# Mutating a minibinder against 7-methyl-GTP pyrophosphatase

The target is a 7-methyl-GTP pyrophosphatase from Bacteriovoracales, or possibly one domain of it. The site is made mostly of loops and helices, and offers serines, charged side chains and some hydrophobic ones.

Target sequence: MSKIILGSSSAFRKAQLTTLGVEFECYSPDIDEDAVKEMGLTPLEVSKHLSKEKALAVKKKYPTDIIISGDQVLEFEGEIFNKPLTNEKAMETLSRLQGKSHQLITSICIIKGEEIFEHTVIAKMKMRELTKSQIENYVLKDEPLWSCGAYKLETLGIALFEEIECKDHSSIIGLPLLSVASTLMKLGVNIL

Starting binder, 64 residues: VIKRDPPWPEEEFEFYQRALRILRKLEAGQRAEALAEAEALLAQAQDYEDVRDVAKQILREYRR

Backbone model:
């Protein structure tokens, strides 16, 4: 049986893939993501391009194994948002998103030999109208400085949202597990 | 007490804590020190993409 290689060392993606009960190794390729962002691509195209570029980079080291790579971007009004890194930037980010909808675009690329499987899941994230005080209190409580959009759904950040529309909720964390599980079963991996 | 983080592998958690200290120095206005520490972090955390990516972003956004 071919090994499974997760093309990520993200703790979130590792935890997600672990829930499927499969053994896997991790290998995080070092991709020049800034070069891709300078290509004039839409946020959707960036997500798809990076997920595939990462998978192909992993294939160079693991040419016969099953490779799972992905990329997630937060898109608002055509702009890709980065991690805020500071309290000031986190509050600024939430001020822009409050009362409005943004998208989390999650793309994956799974490769085995010459077979390539790609899938994209879009989560529509409708944030509540929030006061400046509510935003400040959230940032101080949850410290979302490492998360794009300045929120952590796995903790208090769920309280920021009025509605979340997504066909595969697991994609919001980092990997669309419905698609991953489906593809692994098509490739002969015994999950069930 | 608020539970915030997923279980981290012990080594990655140590790099994560270093990144948090760098971010706190940025908050405190200690930019030069934070940048030097981000460079060291990037060199040491190449296998930990979340930490590597944060270090790269710090260097990109806060270097003059």
């Amino acid at each position: 049986m071919s090994k499974i290689i997760l093309g990520s060392s993200s703790a979130f993606r590792k935890a997600q893939l672990t829930t499927l009960g499969v053994e896997f190794e991790c290998y995080s390729p070092d991709i020049d993501e800034d070069a891709v962002k300078e290509m004039g691509l839409t946020p959707l195209e960036v997500s798809k391009h990076l997920s595939k570029e990462k998978a192909l980079a992993v294939k160079k080291k693991y040419p016969t194994d099953i490779i799972i790579s992905g990329d997630q971007v937060l898109e608002f009004e055509g702009e890709i948002f980065n991690k805020p890194l500071t309290n000031e930037k986190a509050m600024e980010t939430l001020s822009r998103l409050q009362g409005k909808s943004h998208q989390l675009i999650t793309s994956i690329c799974i490769i085995k030999g010459e077979e390539i499987f790609e899938h994209t899941v879009i989560a529509k994230m409708k944030m509540r109208e929030l006061t400046k005080s509510q935003i400040e209190n959230y940032v101080l409580k949850d410290e979302p400085l490492w998360s794009c959009g300045a929120y952590k759904l796995e903790t208090l950040g769920i309280a920021l949202f009025e509605e979340i529309e997504c066909k595969d909720h697991s994609s919001i964390i980092g990997l669309p597990l419905l698609s991953v599980a489906s593809t692994l079963m098509k490739l002969g991996v015994n999950i069930l | 007490v608020i539970k915030r983080d997923p279980p981290w592998p012990e080594e990655e958690f140590e790099f994560y804590q270093r990144a948090l200290r760098i971010l706190r120095k940025l908050e405190a206005g200690q930019r030069a020190e934070a940048l030097a520490e981000a460079e060291a972090l990037l060199a040491q955390a190449q296998d930990y993409e979340d930490v590597r990516d944060v270090a790269k972003q710090i260097l990109r956004e806060y270097r003059r």

All structures and outcomes here are computed, not measured in an assay. Each candidate mutates the best binder so far, called the reference, and its mutations carry forward only if it becomes the new reference.

## V1H/E27K

Binder V1 has no steady target contact, while E27, in helix 1, rests against target N87 and hydrogen-bonds to its backbone. Following V1H/E27K, the binder is predicted to bind about as strongly as before. Neither new residue finds a lasting partner, so that hydrogen bond appears dispensable.

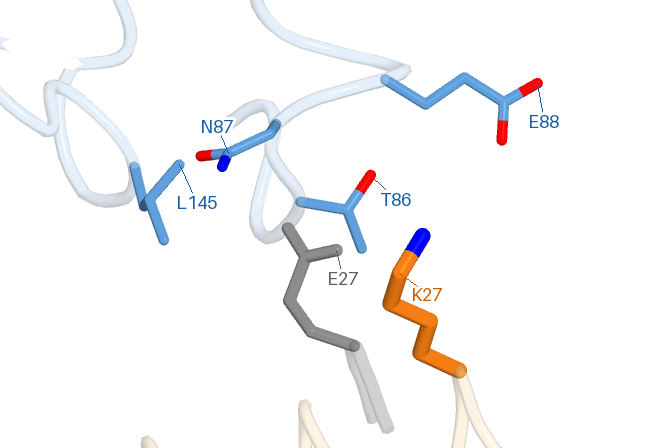
E27K near target T86, N87 and E88, with the old side chain gray, the new one orange and the target's residues blue. Here and below, any dashes link polar atoms that lie close in one sampled model; the text counts only contacts that most of the models share.

## E49H

Binder E49, in helix 3, hydrogen-bonds to target S8, S9 and S28. The way I read the prediction, E49H is a loss for binding. Histidine lies against target S28, P29 and D30, bonding only to the S28 backbone, and binder R52 loses its own bond to S28. A carboxylate probably fits the serine cluster better than a ring does.

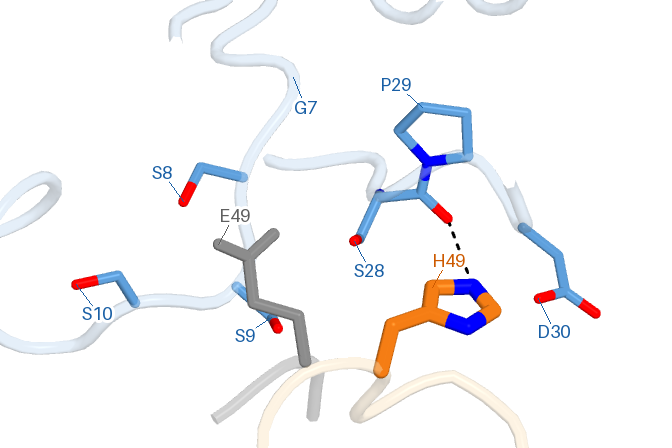
E49H among target S8, S9, S28, P29 and D30.

## K3Y

Binder K3, in the N-terminal loop, only grazes target T155. My guess from the modelling is that K3Y leaves binding essentially unchanged. Tyrosine leans on target E154 and bonds to it through its own backbone, with no evident benefit.

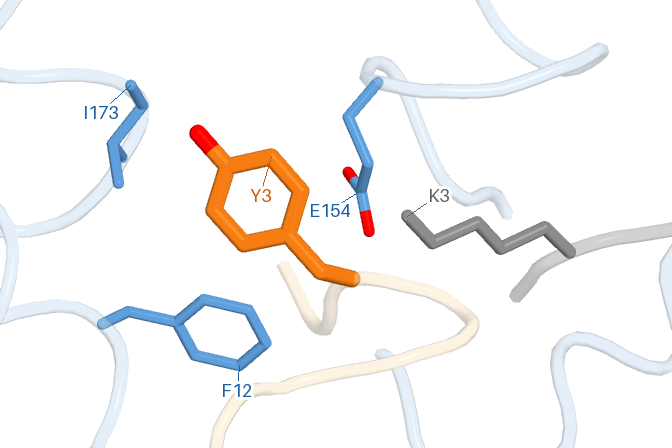
K3Y near target F12, E154 and I173, with the old binder overlaid on the new pose.

## R60K

Binder R60, in helix 3, forms a salt bridge with target D34. R60K likely leaves predicted complex formation unaffected. Lysine keeps the bridge and nestles against the same aspartate, suggesting that either positive side chain serves.

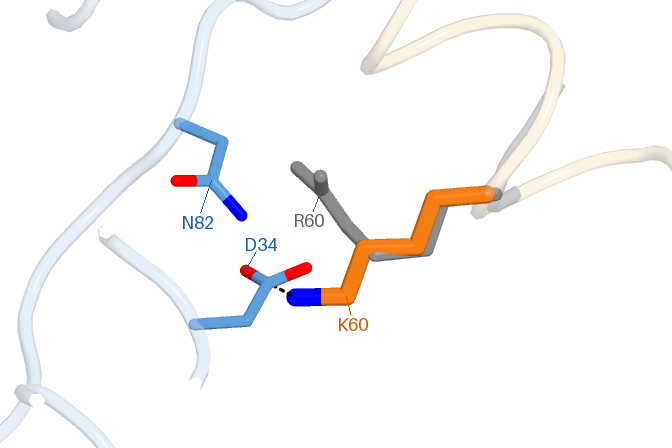
R60K beside target D34 and N82.

## Q46N/E61Q

Binder Q46, in a loop, brushes target D30, and E61, in helix 3, skims target N82 and L85. Given Q46N/E61Q, predicted binding drops. The asparagine has no steady contact, the glutamine keeps its faint ones, and binder P7 gains contact with target A11. These changes don't explain the loss, and neither mutation can be singled out.

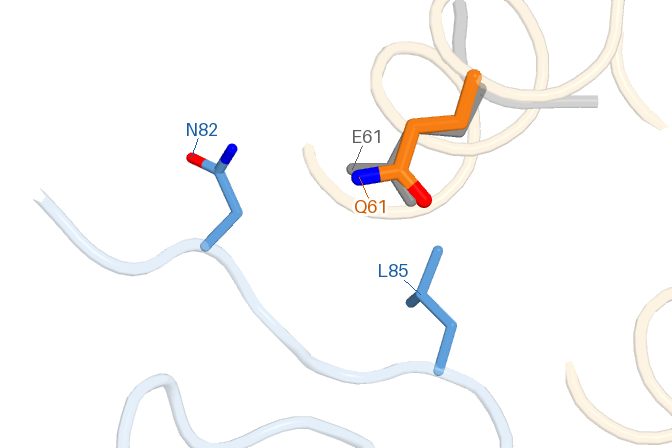
E61Q beside target N82 and L85.

## L23W

Binder L23, in helix 1, sits against target L85. Following L23W, the binder is expected to bind more weakly. The candidate cannot be placed reliably on the target, so its contacts are unknown. Tryptophan may be too bulky for a spot where two leucines meet.

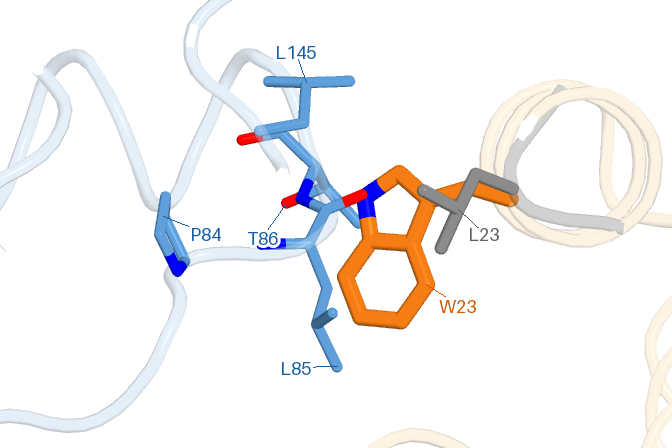
L23W overlaid on the reference pose, near target P84, L85, T86 and L145.

## P9D/E27K

Binder P9, in the N-terminal loop, has no regular partner, while E27 bonds to the backbone of target N87. As I see it, P9D/E27K is a non-event for predicted binding. The aspartate stays unengaged, and this time the lysine forms a salt bridge with target E88. Binder P7 and V54 also reach target F12 and L85, respectively, yet these additions bring no clear advantage.

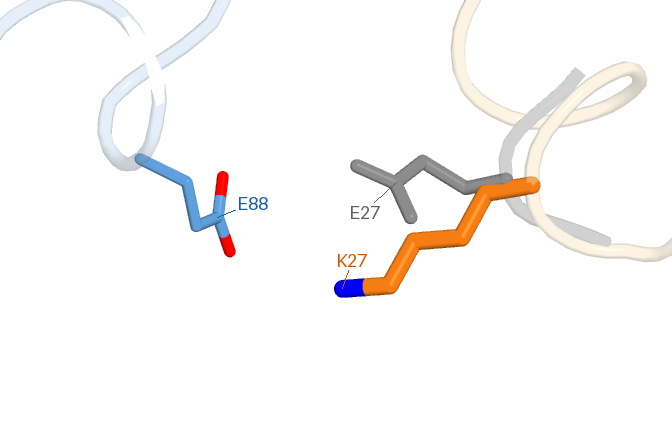
E27K beside target E88, with the old binder overlaid on the new pose.

## R4K

Binder R4, in the same loop, bonds to the backbone of target K141, touches D142 and forms a salt bridge with E143, close to the target's positive K152. Going by the prediction, my guess is that R4K leaves binding about where it was. Lysine holds none of these contacts steadily, so they may be worth little on balance.

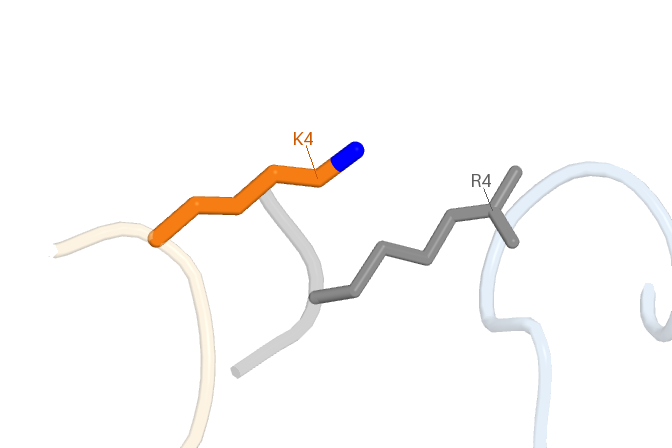
R4K with the old binder overlaid on the new pose and no target residue close enough to draw.

## L23K/E27K

In helix 1, binder L23 and E27 contact target L85 and N87, respectively. L23K/E27K is predicted to strongly disfavor complex formation, and no trustworthy bound arrangement emerges. Since E27K is tolerated in earlier candidates, L23K is the likelier cause, perhaps because it puts a charge at a hydrophobic contact.

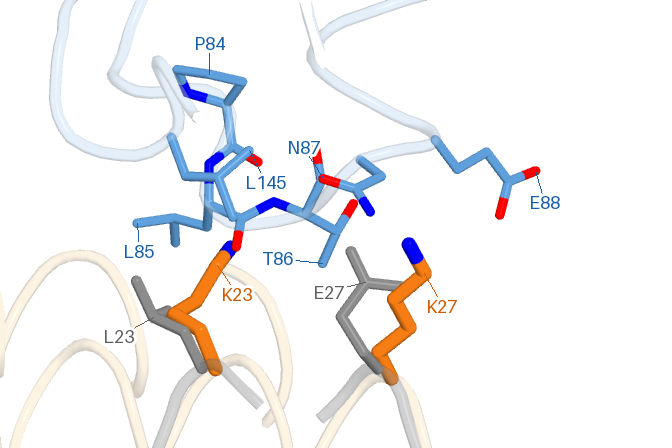
L23K/E27K overlaid on the reference pose, near target L85, N87 and E88.

## W8Y

Binder W8, in the N-terminal loop, rests on target A11. With W8Y, modelled binding stays roughly level. Tyrosine keeps that contact, so the smaller aromatic ring seems sufficient.

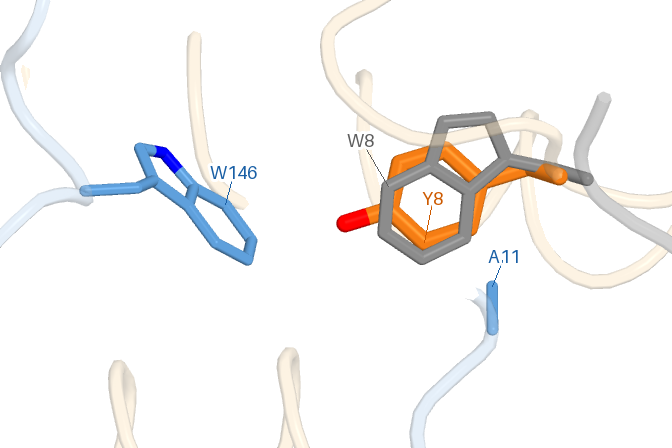
W8Y near target A11 and W146.

## E27L/E61D

Binder E27 bonds to the backbone of target N87, and E61 lightly touches target N82 and L85. Following E27L/E61D, the binder is predicted to bind more weakly. Leucine only grazes target T86 and aspartate has no steady partner, although binder R52 gains a salt bridge with target D30. Both candidates that replace binder E61 fare worse, hinting that it matters, but neither changes it alone.

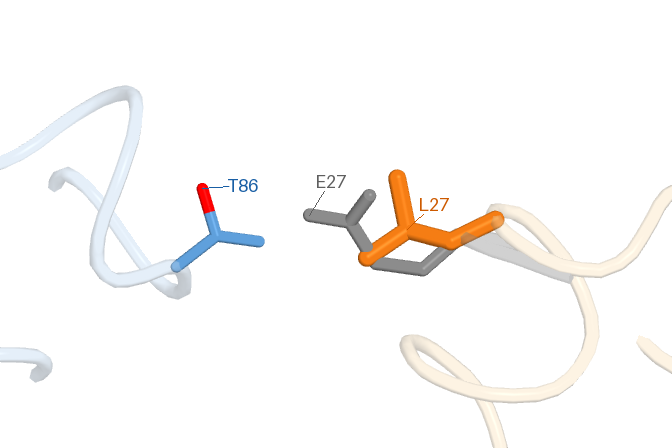
E27L beside target T86, with the old binder overlaid on the new pose.

## P7L

Binder P7, in the N-terminal loop, makes no consistent target contact in the reference. The way I see it, P7L is a large gain for predicted binding, and this candidate becomes the reference.

Leucine settles against F12 and A15 on a target helix. Binder D5 also reaches target F12, though it nears the like-charged E154, and the backbone of binder K3 bonds to target E143. Meanwhile, binder W8 leaves target A11, and binder E27 lets go of target N87. Leucine probably covers hydrophobic surface that proline reaches poorly, and removing proline's ring may let the loop rearrange.

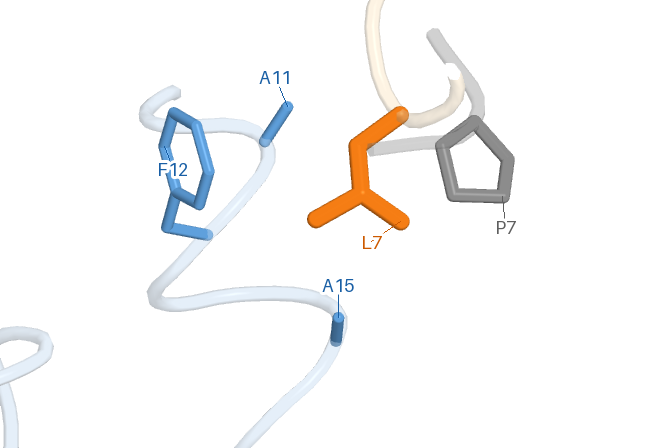
P7L beside target A11, F12 and A15.

## Y16F/L20H

In helix 1, binder Y16 lies against target W146, which binder L20 only brushes. My guess from the computed result is that Y16F/L20H strengthens binding, and both mutations join P7L in the reference.

Both new rings press against target W146, and binder R52 gains contact with target D30. Enclosing the tryptophan more fully may explain the gain, though the added histidine and the lost tyrosine hydroxyl cannot be judged separately.

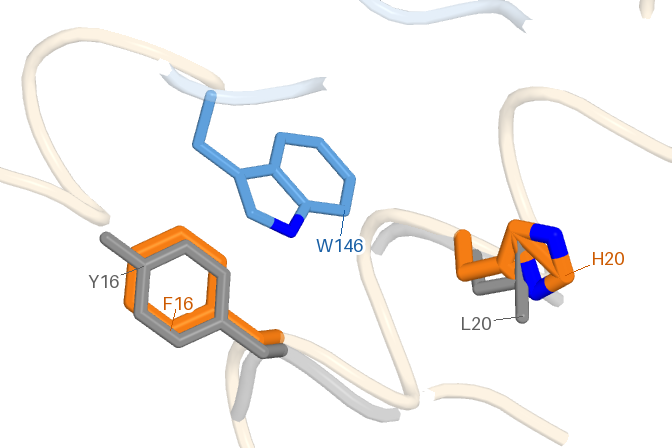
Y16F/L20H beside target W146.

## W8F/E49M

Binder W8 now rests on target W146, while E49 still bonds to target S8, S9 and S28. In the prediction, W8F/E49M heavily disfavors complex formation.

Phenylalanine shifts to target A11 and F12. Methionine touches target S28 and keeps a backbone bond to S9, but the side-chain hydrogen bonds vanish. Binder K3, D5 and L7 also lose contacts with target K141, F12 and A15, respectively. As with E49H, losing the carboxylate is a plausible cause, although the disturbed loop may contribute.

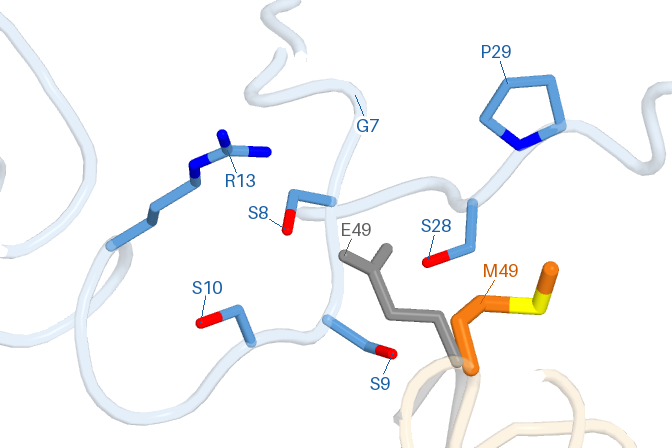
E49M among target S8, S9, S10 and S28.

## K25L/A34G

Binder K25, in helix 1, and A34, in helix 2, have no steady target partners. Given K25L/A34G, computed binding stays about level. Neither replacement engages the target, which probably explains why.

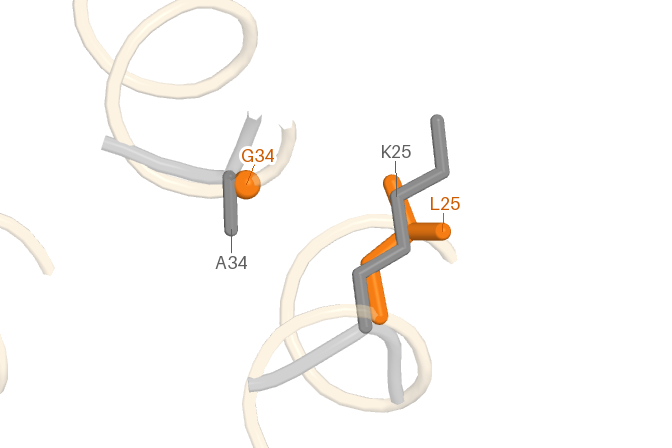
K25L/A34G, with no target residue close enough to draw.

## E27K

Binder E27 now sits near target E88, another negative charge. Following E27K, the binder is predicted to bind about as strongly as before. Lysine turns the pairing into a salt bridge, but such bridges often yield little when water competes for the charges.

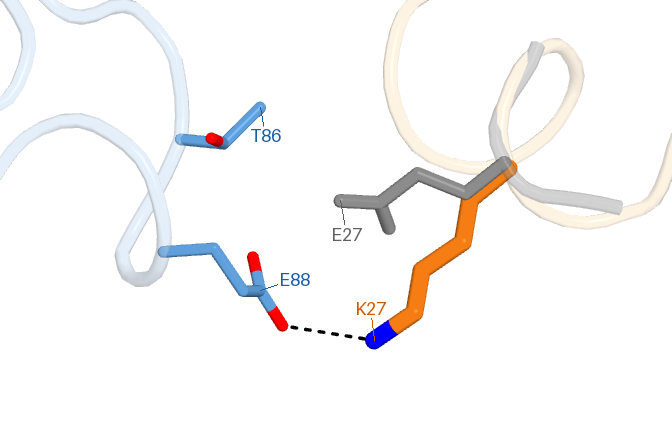
E27K near target T86 and E88.

## The final design

The best design carries P7L/Y16F/L20H and is predicted to bind far better than the start, with a confidently modelled interface.

Final sequence: VIKRDPLWPEEEFEFFQRAHRILRKLEAGQRAEALAEAEALLAQAQDYEDVRDVAKQILREYRR

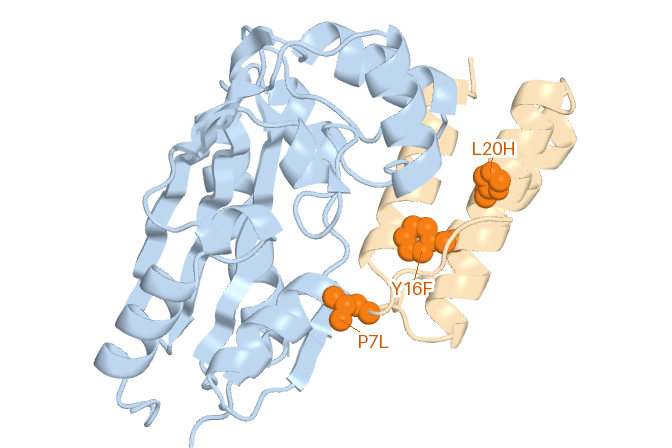
The final complex, with the target pale blue, the binder pale orange and the P7L/Y16F/L20H side chains as orange spheres.

## What this target wants from a binder

The predictions favor covering the target's hydrophobic spots. The clearest case is leucine at binder position 7, against target A11, F12 and A15. Rings at binder positions 16 and 20, favored as a phenylalanine and histidine pair, join binder W8 on target W146. Binder L23 and V54 supply aliphatic side chains that span target L85 and W146.

On the polar side, the predictions favor glutamate at binder position 49, bonded to the target's serines, with binder D47 and R52 adding hydrogen bonds nearby. Arginine or lysine at binder position 60 pairs with target D34. Binder K56 and Q57 engage target D30 and K83, respectively, though no candidate tests them.

The predictions argue against replacing binder E49 or putting a bulky or charged residue at position 23, and more tentatively against changing binder E61. They show little return from adding a salt bridge at binder position 27.